The target is a GntR family transcriptional regulator from Actinomycetes, possibly a single domain of it: MHERVAAAVRRAVASGELVRGSRLPTARELADRFGVNTNTVLRGYRQLSGEGLIELRRGRGAVVVGEADLARLNRLVDELLAEAARVGMSRGELVALLTRRS

The starting binder is a nanobody: QVQLQESGGGLVQPGGSLRLSCSASGSISSFNGMGWYRQALGKQRELVANIFNGGLKLYIDSVKGRFTISRDNAKNMVYLQMNSLKPEDTAVYFCNAARYDEDDDDTSTDYWGQGTQVTVSS

The site combines a largely hydrophobic patch on the target (Val9, Leu18, Pro25, Leu30, Phe34) with charged helical residues, including Arg28, Glu29, Asp32 and Arg33. The nanobody's CDR2 covers the patch, while CDR1, CDR3 and the framework supply polar contacts. Numbering runs sequentially along each chain, without an antibody scheme.

All structures and binding effects here are computed, and none has been measured in a laboratory. Each design mutates the parent sequence, meaning the best binder so far.

The first design, p.Asn32Leu/p.Phe52Val/p.Leu58Ala, gives a large predicted loss. In the parent, Phe52 and Leu58 both rest against the target's Leu30 and Phe34, and Asn32 hydrogen-bonds to its Glu29. No reliable binding pose emerges, plausibly because smaller side chains leave the patch underfilled and leucine cannot form that bond.

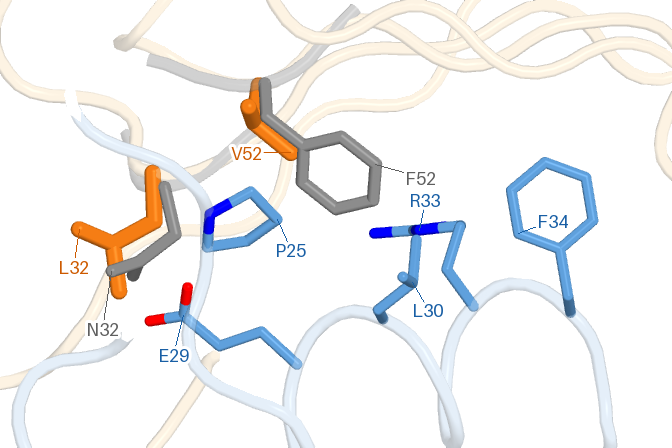
Mutations p.Phe52Val/p.Asn32Leu overlaid on the parent's pose near target Pro25, Glu29, Leu30 and Phe34, with old side chains gray, new ones orange and target residues blue. The close-ups each come from a single predicted structure, whose polar contacts are dashed; the discussion ignores those that don't recur across predictions.

With p.Asn50Thr/p.Gly54Arg/p.Gly55Arg, the modelled interface deteriorates sharply. The nanobody cannot be placed with confidence. Its Asn50 had packed against target Arg33, and both glycines had grazed target Leu18. Arginines may crowd this CDR2 turn and repel the target's nearby Arg23.

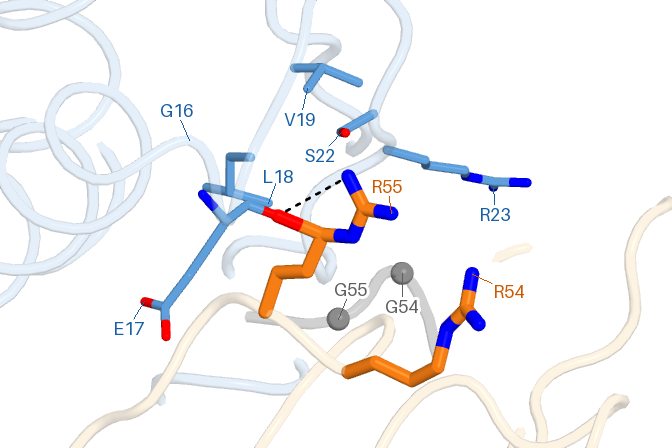
Mutations p.Gly54Arg/p.Gly55Arg beside target Glu17, Leu18 and Arg23.

Next, p.Phe52Arg/p.Leu58His/p.Tyr59Gly is predicted to impair binding severely, leaving the pose uncertain. The binder's Tyr59 was only a marginal contact. The likelier trouble is putting polar groups on the hydrophobic patch, including a positive charge beside target Arg33.

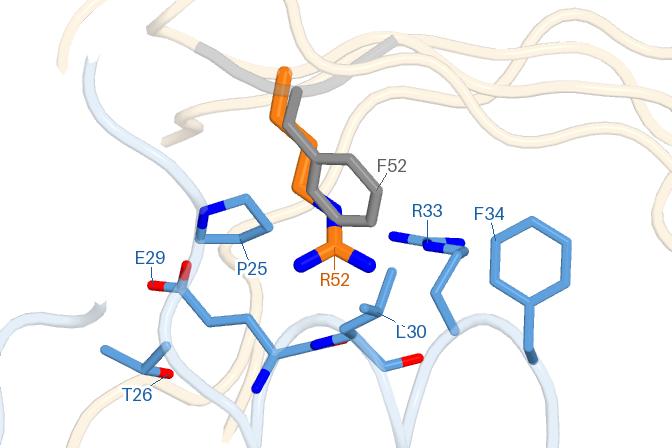
Mutation p.Phe52Arg overlaid on the parent's pose near target Pro25, Leu30, Arg33 and Phe34.

The design p.Asn50Asp/p.Leu56Ile/p.Leu58Phe is expected to be a much weaker binder. It has no dependable pose, although aspartate might seem a good partner for target Arg33. Both replaced leucines lay on the patch and their substitutes remain hydrophobic, so shape may matter as well as chemistry.

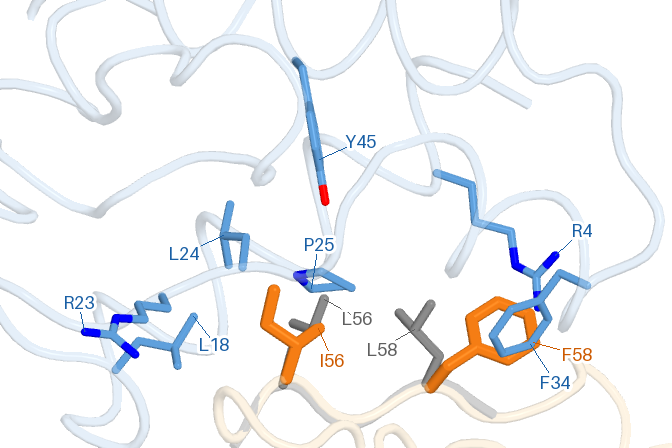
Mutations p.Leu56Ile/p.Leu58Phe overlaid on the parent's pose near target Leu18, Pro25 and Phe34.

For p.Phe52Ser/p.Asp106Ala, the predicted loss is large, and no convincing complex forms. Serine cannot cover the surface that the binder's Phe52 did, and alanine cannot keep Asp106's salt bridge to target Arg28. Either could be responsible.

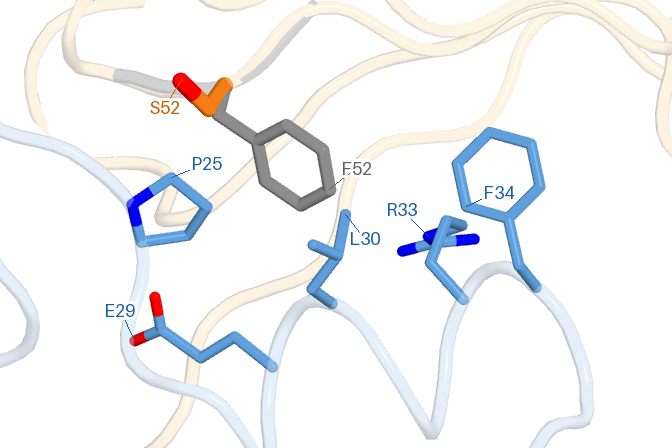
Mutation p.Phe52Ser overlaid on the parent's pose near target Pro25, Leu30 and Phe34.

The pair p.Phe52Tyr/p.Asn96Tyr is predicted to impair binding greatly, with no settled pose. Binder position 52 keeps its ring but adds a hydroxyl that may be awkward to bury. At position 96, a bulky ring replaces the small amide that hydrogen-bonded to target Arg33.

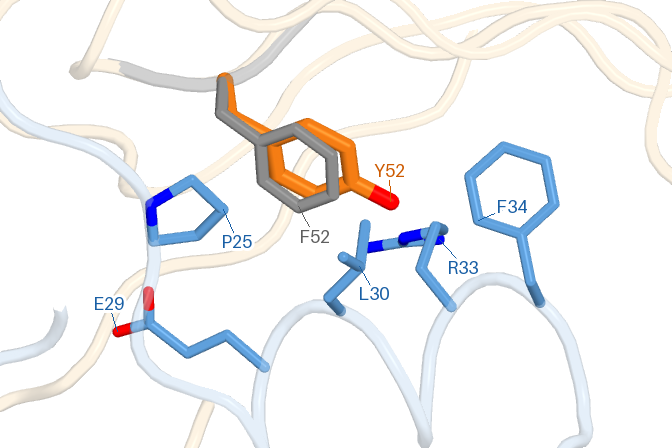
Mutation p.Phe52Tyr overlaid on the parent's pose near target Pro25, Leu30 and Arg33.

With p.Asn53Ser/p.Leu58Ile/p.Asp105Pro, the modelled interface improves, and this becomes the parent sequence. Ile58 keeps leucine's contacts with target Leu30 and Phe34 and also reaches Arg33. The binder's Leu56 now meets Leu30, while its Leu47 leaves Phe34. Pro105 just brushes target Arg28, and position 53 still has no steady contact. A better fit from isoleucine's branching is plausible, though the three mutations are not tested separately.

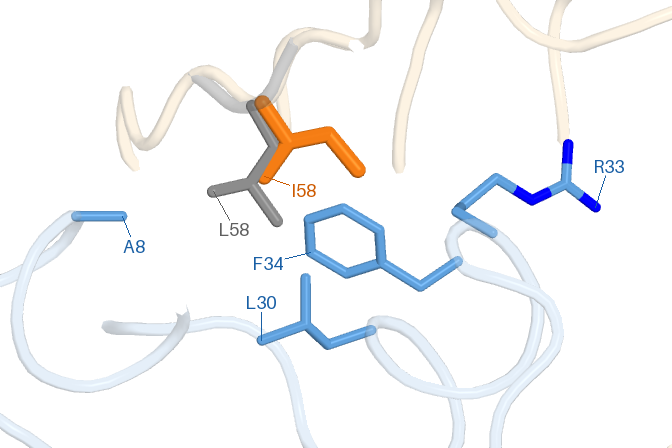
Mutation p.Leu58Ile among target Ala8, Leu30, Arg33 and Phe34.

The combination p.Asn32Ser/p.Phe52Leu/p.Gly54Ala brings a steep predicted loss and no trustworthy pose. Leucine is hydrophobic, but may not replace the flat ring lying against target Pro25, Glu29, Leu30 and Arg33. Serine may also fall short of Glu29, and alanine may restrict the turn.

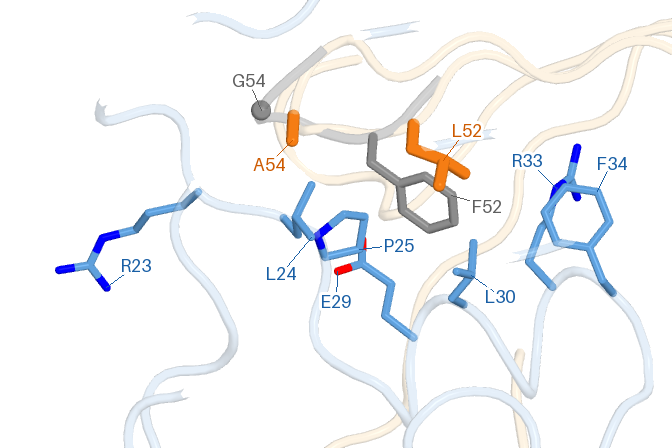
Mutations p.Phe52Leu/p.Gly54Ala near target Arg23, Pro25, Leu30 and Arg33.

A much weaker binder is expected from p.Asn32Leu/p.Asn96Ser/p.Asp106Glu. The original residues made polar contacts with target Glu29, Arg33 and Arg28, respectively. The replacements remove an amide, shorten a side chain and extend an acid's reach, and without a reliable pose their effects cannot be separated.

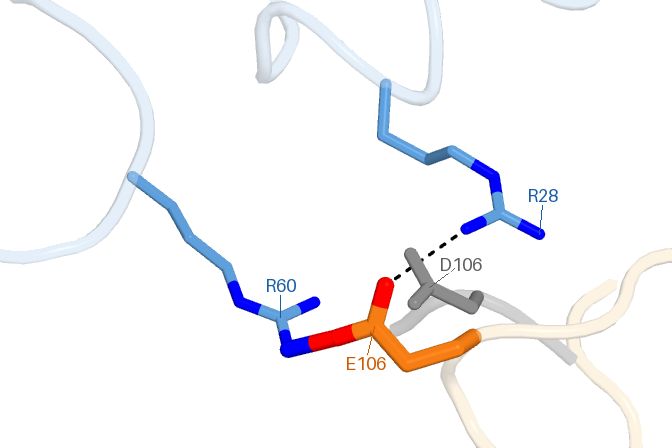
Mutation p.Asp106Glu with target Arg28 and Arg60.

The modelled interface deteriorates badly with p.Phe52Tyr/p.Asp110His, and the pose is unresolved. The binder's Asp110 had formed a salt bridge with target Arg33, which histidine cannot supply. Tyrosine at 52 is again suspect, but again has company.

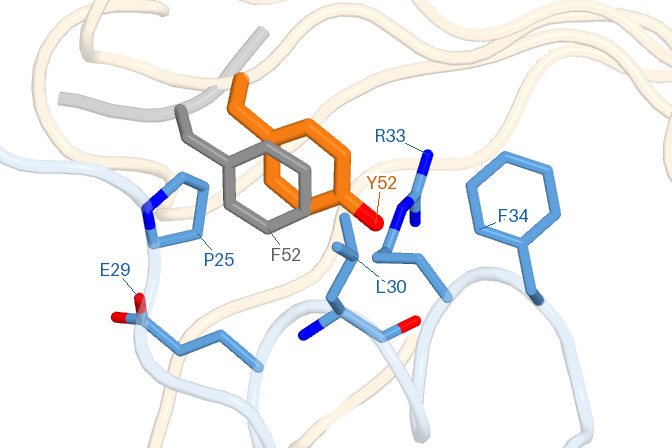
Mutation p.Phe52Tyr near target Pro25, Glu29, Leu30 and Arg33.

The design p.Leu56Phe/p.Ser108Lys is predicted to improve binding and takes over as the parent. Leu56 touched target Val9, Pro25 and Leu30; the larger ring also reaches Ala8, Ala12, Leu18 and Leu24, apparently filling spare hydrophobic space. Lys108 forms a salt bridge with target Asp32 where serine had no steady partner, and the binder's Asn50 gains a hydrogen bond to target Arg33. Both mutations may contribute.

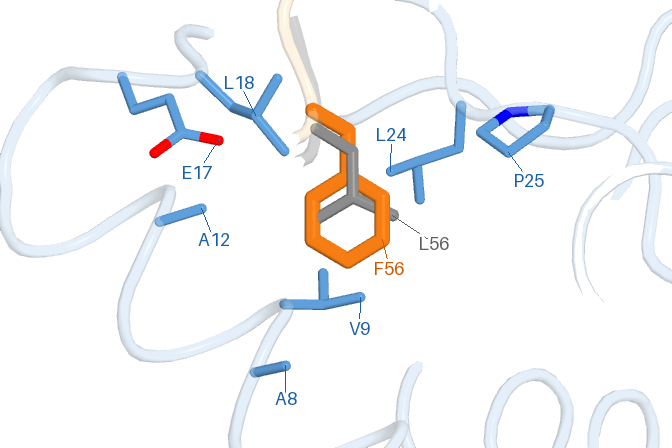
Mutation p.Leu56Phe among target Ala8, Val9, Ala12, Leu18, Leu24 and Pro25.

With p.Phe31Met/p.Asn32Asp, predicted binding is essentially unchanged, so the parent stays. Binder position 31 makes no lasting contact either way. Its neighbour Asn32 by now only grazes target Glu29; aspartate packs against it but brings like charges together, effects that may cancel.

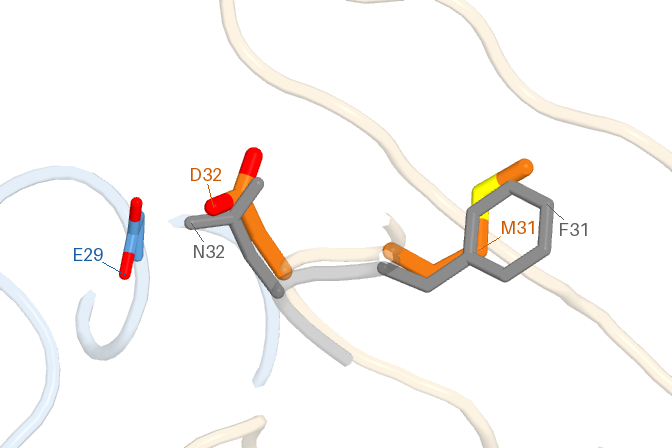
Mutations p.Phe31Met/p.Asn32Asp near target Glu29.

For p.Phe56Leu/p.Lys108Ser/p.Asp110Glu, the predicted loss is large. Leu56 retreats to target Val9 and Pro25, and the salt bridge to target Asp32 disappears. Glu110, like the aspartate in this parent, scarcely reaches target Arg33, so the two reversions are the likelier cause.

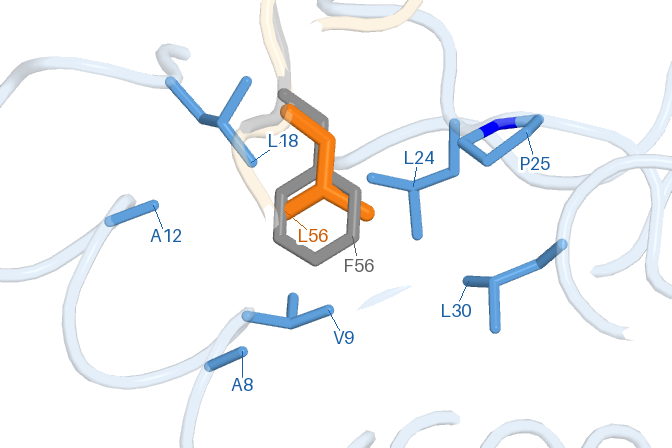
Mutation p.Phe56Leu with target Val9, Leu18, Pro25 and Leu30.

The design p.Asn32Asp/p.Thr107Gly/p.Asp110Glu yields a predicted gain and becomes the parent. This time the longer Glu110 forms a salt bridge with target Arg33. Gly107 lightly touches target Arg28, which gains backbone hydrogen bonds with the binder's Asp101 and Asp104. Glycine's flexibility may let CDR3 settle differently, which could explain why Glu110 connects here and did not before. The binder's new Asp32 again presses against the like-charged target Glu29 and may simply be tolerated.

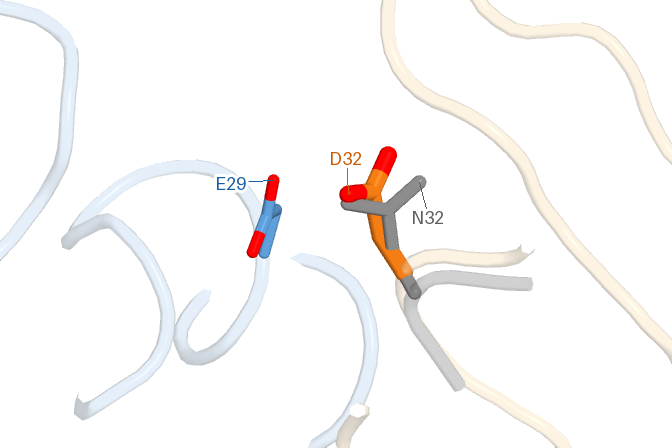
Mutation p.Asn32Asp beside target Glu29.

The pair p.Gly33Leu/p.Asn50Arg is predicted to impair binding heavily, and no credible pose remains. The binder's Gly33 skimmed target Arg33, while its Asn50 packed against that arginine and hydrogen-bonded to it. Added bulk and a second positive charge probably suit this spot poorly.

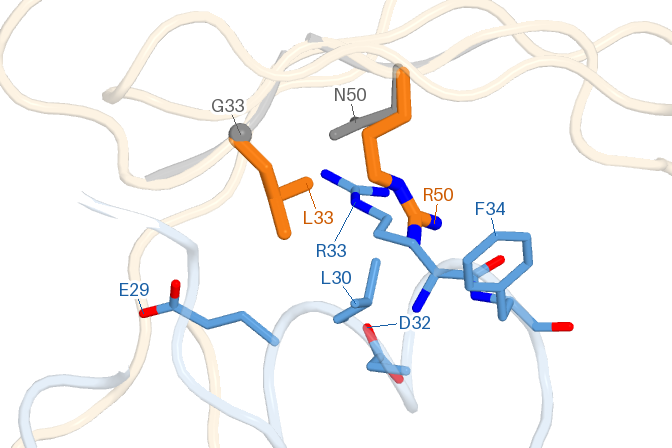
Mutations p.Gly33Leu/p.Asn50Arg overlaid on the parent's pose near target Glu29, Arg33 and Phe34.

With p.Gly55Asp/p.Ala97Lys/p.Tyr100His, the modelled interface deteriorates markedly. His100 still packs against target Arg28 and Glu29 but loses tyrosine's packing and hydrogen bond with target Asp32. Lys97 puts a positive charge near target Arg33, perhaps explaining why the binder's Glu110 loses its salt bridge there. Asp55 makes no steady contact, and the binder's Lys57 trades a backbone hydrogen bond to target Glu17 for a salt bridge.

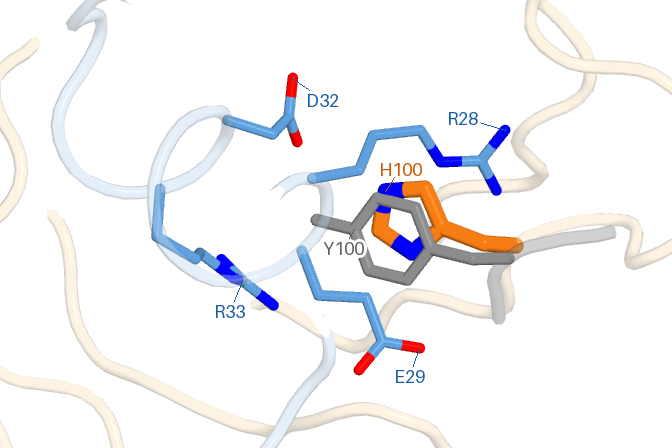
Mutation p.Tyr100His with target Arg28, Glu29, Asp32 and Arg33.

The design p.Gly54Ala/p.Asp101Val/p.Glu102Leu is expected to be a far weaker binder. Leu102 gives up glutamate's salt bridge to target Arg60, while Val101 keeps the backbone hydrogen bond to target Arg28. Ala54 packs on target Arg23 and the binder's Gly33 gains a backbone bond to target Arg33, but Phe56 loses target Leu30 and Lys57 its backbone bond to target Glu17. Lost charge pairing and a shifted CDR2 may share the blame.

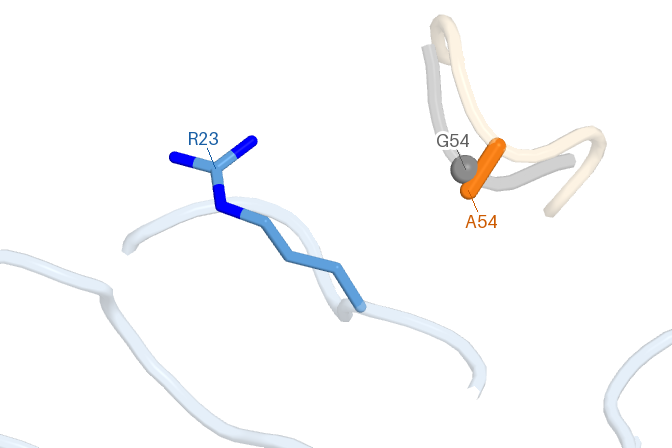
Mutation p.Gly54Ala beside target Arg23.

The best design carries p.Asn32Asp/p.Asn53Ser/p.Leu56Phe/p.Leu58Ile/p.Asp105Pro/p.Thr107Gly/p.Ser108Lys/p.Asp110Glu. It is predicted to bind far better than the starting nanobody, with moderate confidence in the modelled interface.

Its sequence is: QVQLQESGGGLVQPGGSLRLSCSASGSISSFDGMGWYRQALGKQRELVANIFSGGFKIYIDSVKGRFTISRDNAKNMVYLQMNSLKPEDTAVYFCNAARYDEDDPDGKTEYWGQGTQVTVSS

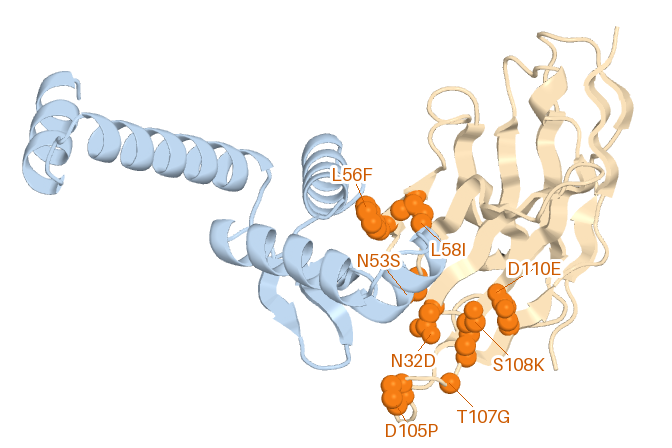
The final complex, with the target pale blue, the binder pale orange and side chains that differ from the start as orange spheres.

Mutations always came in groups, so preferences at single positions are inferences. On the target's hydrophobic patch, the predictions favor well-fitted nonpolar side chains from the binder: phenylalanine at 52, a second phenylalanine at 56 and isoleucine at 58. Around target Arg33, they favor small amides at binder positions 50 and 96, the framework's Tyr37, and an acid within reach at 110. Elsewhere in CDR3, they favor Tyr100 and Lys108 facing target Asp32, Glu102 facing target Arg60, and a backbone able to hydrogen-bond to target Arg28.

The predictions argue against replacing the binder's Phe52, even with close relatives, enlarging its glycines at 54 and 55, or stripping CDR3 of its polar contacts. They also disfavor added bulk or positive charge beside target Arg33.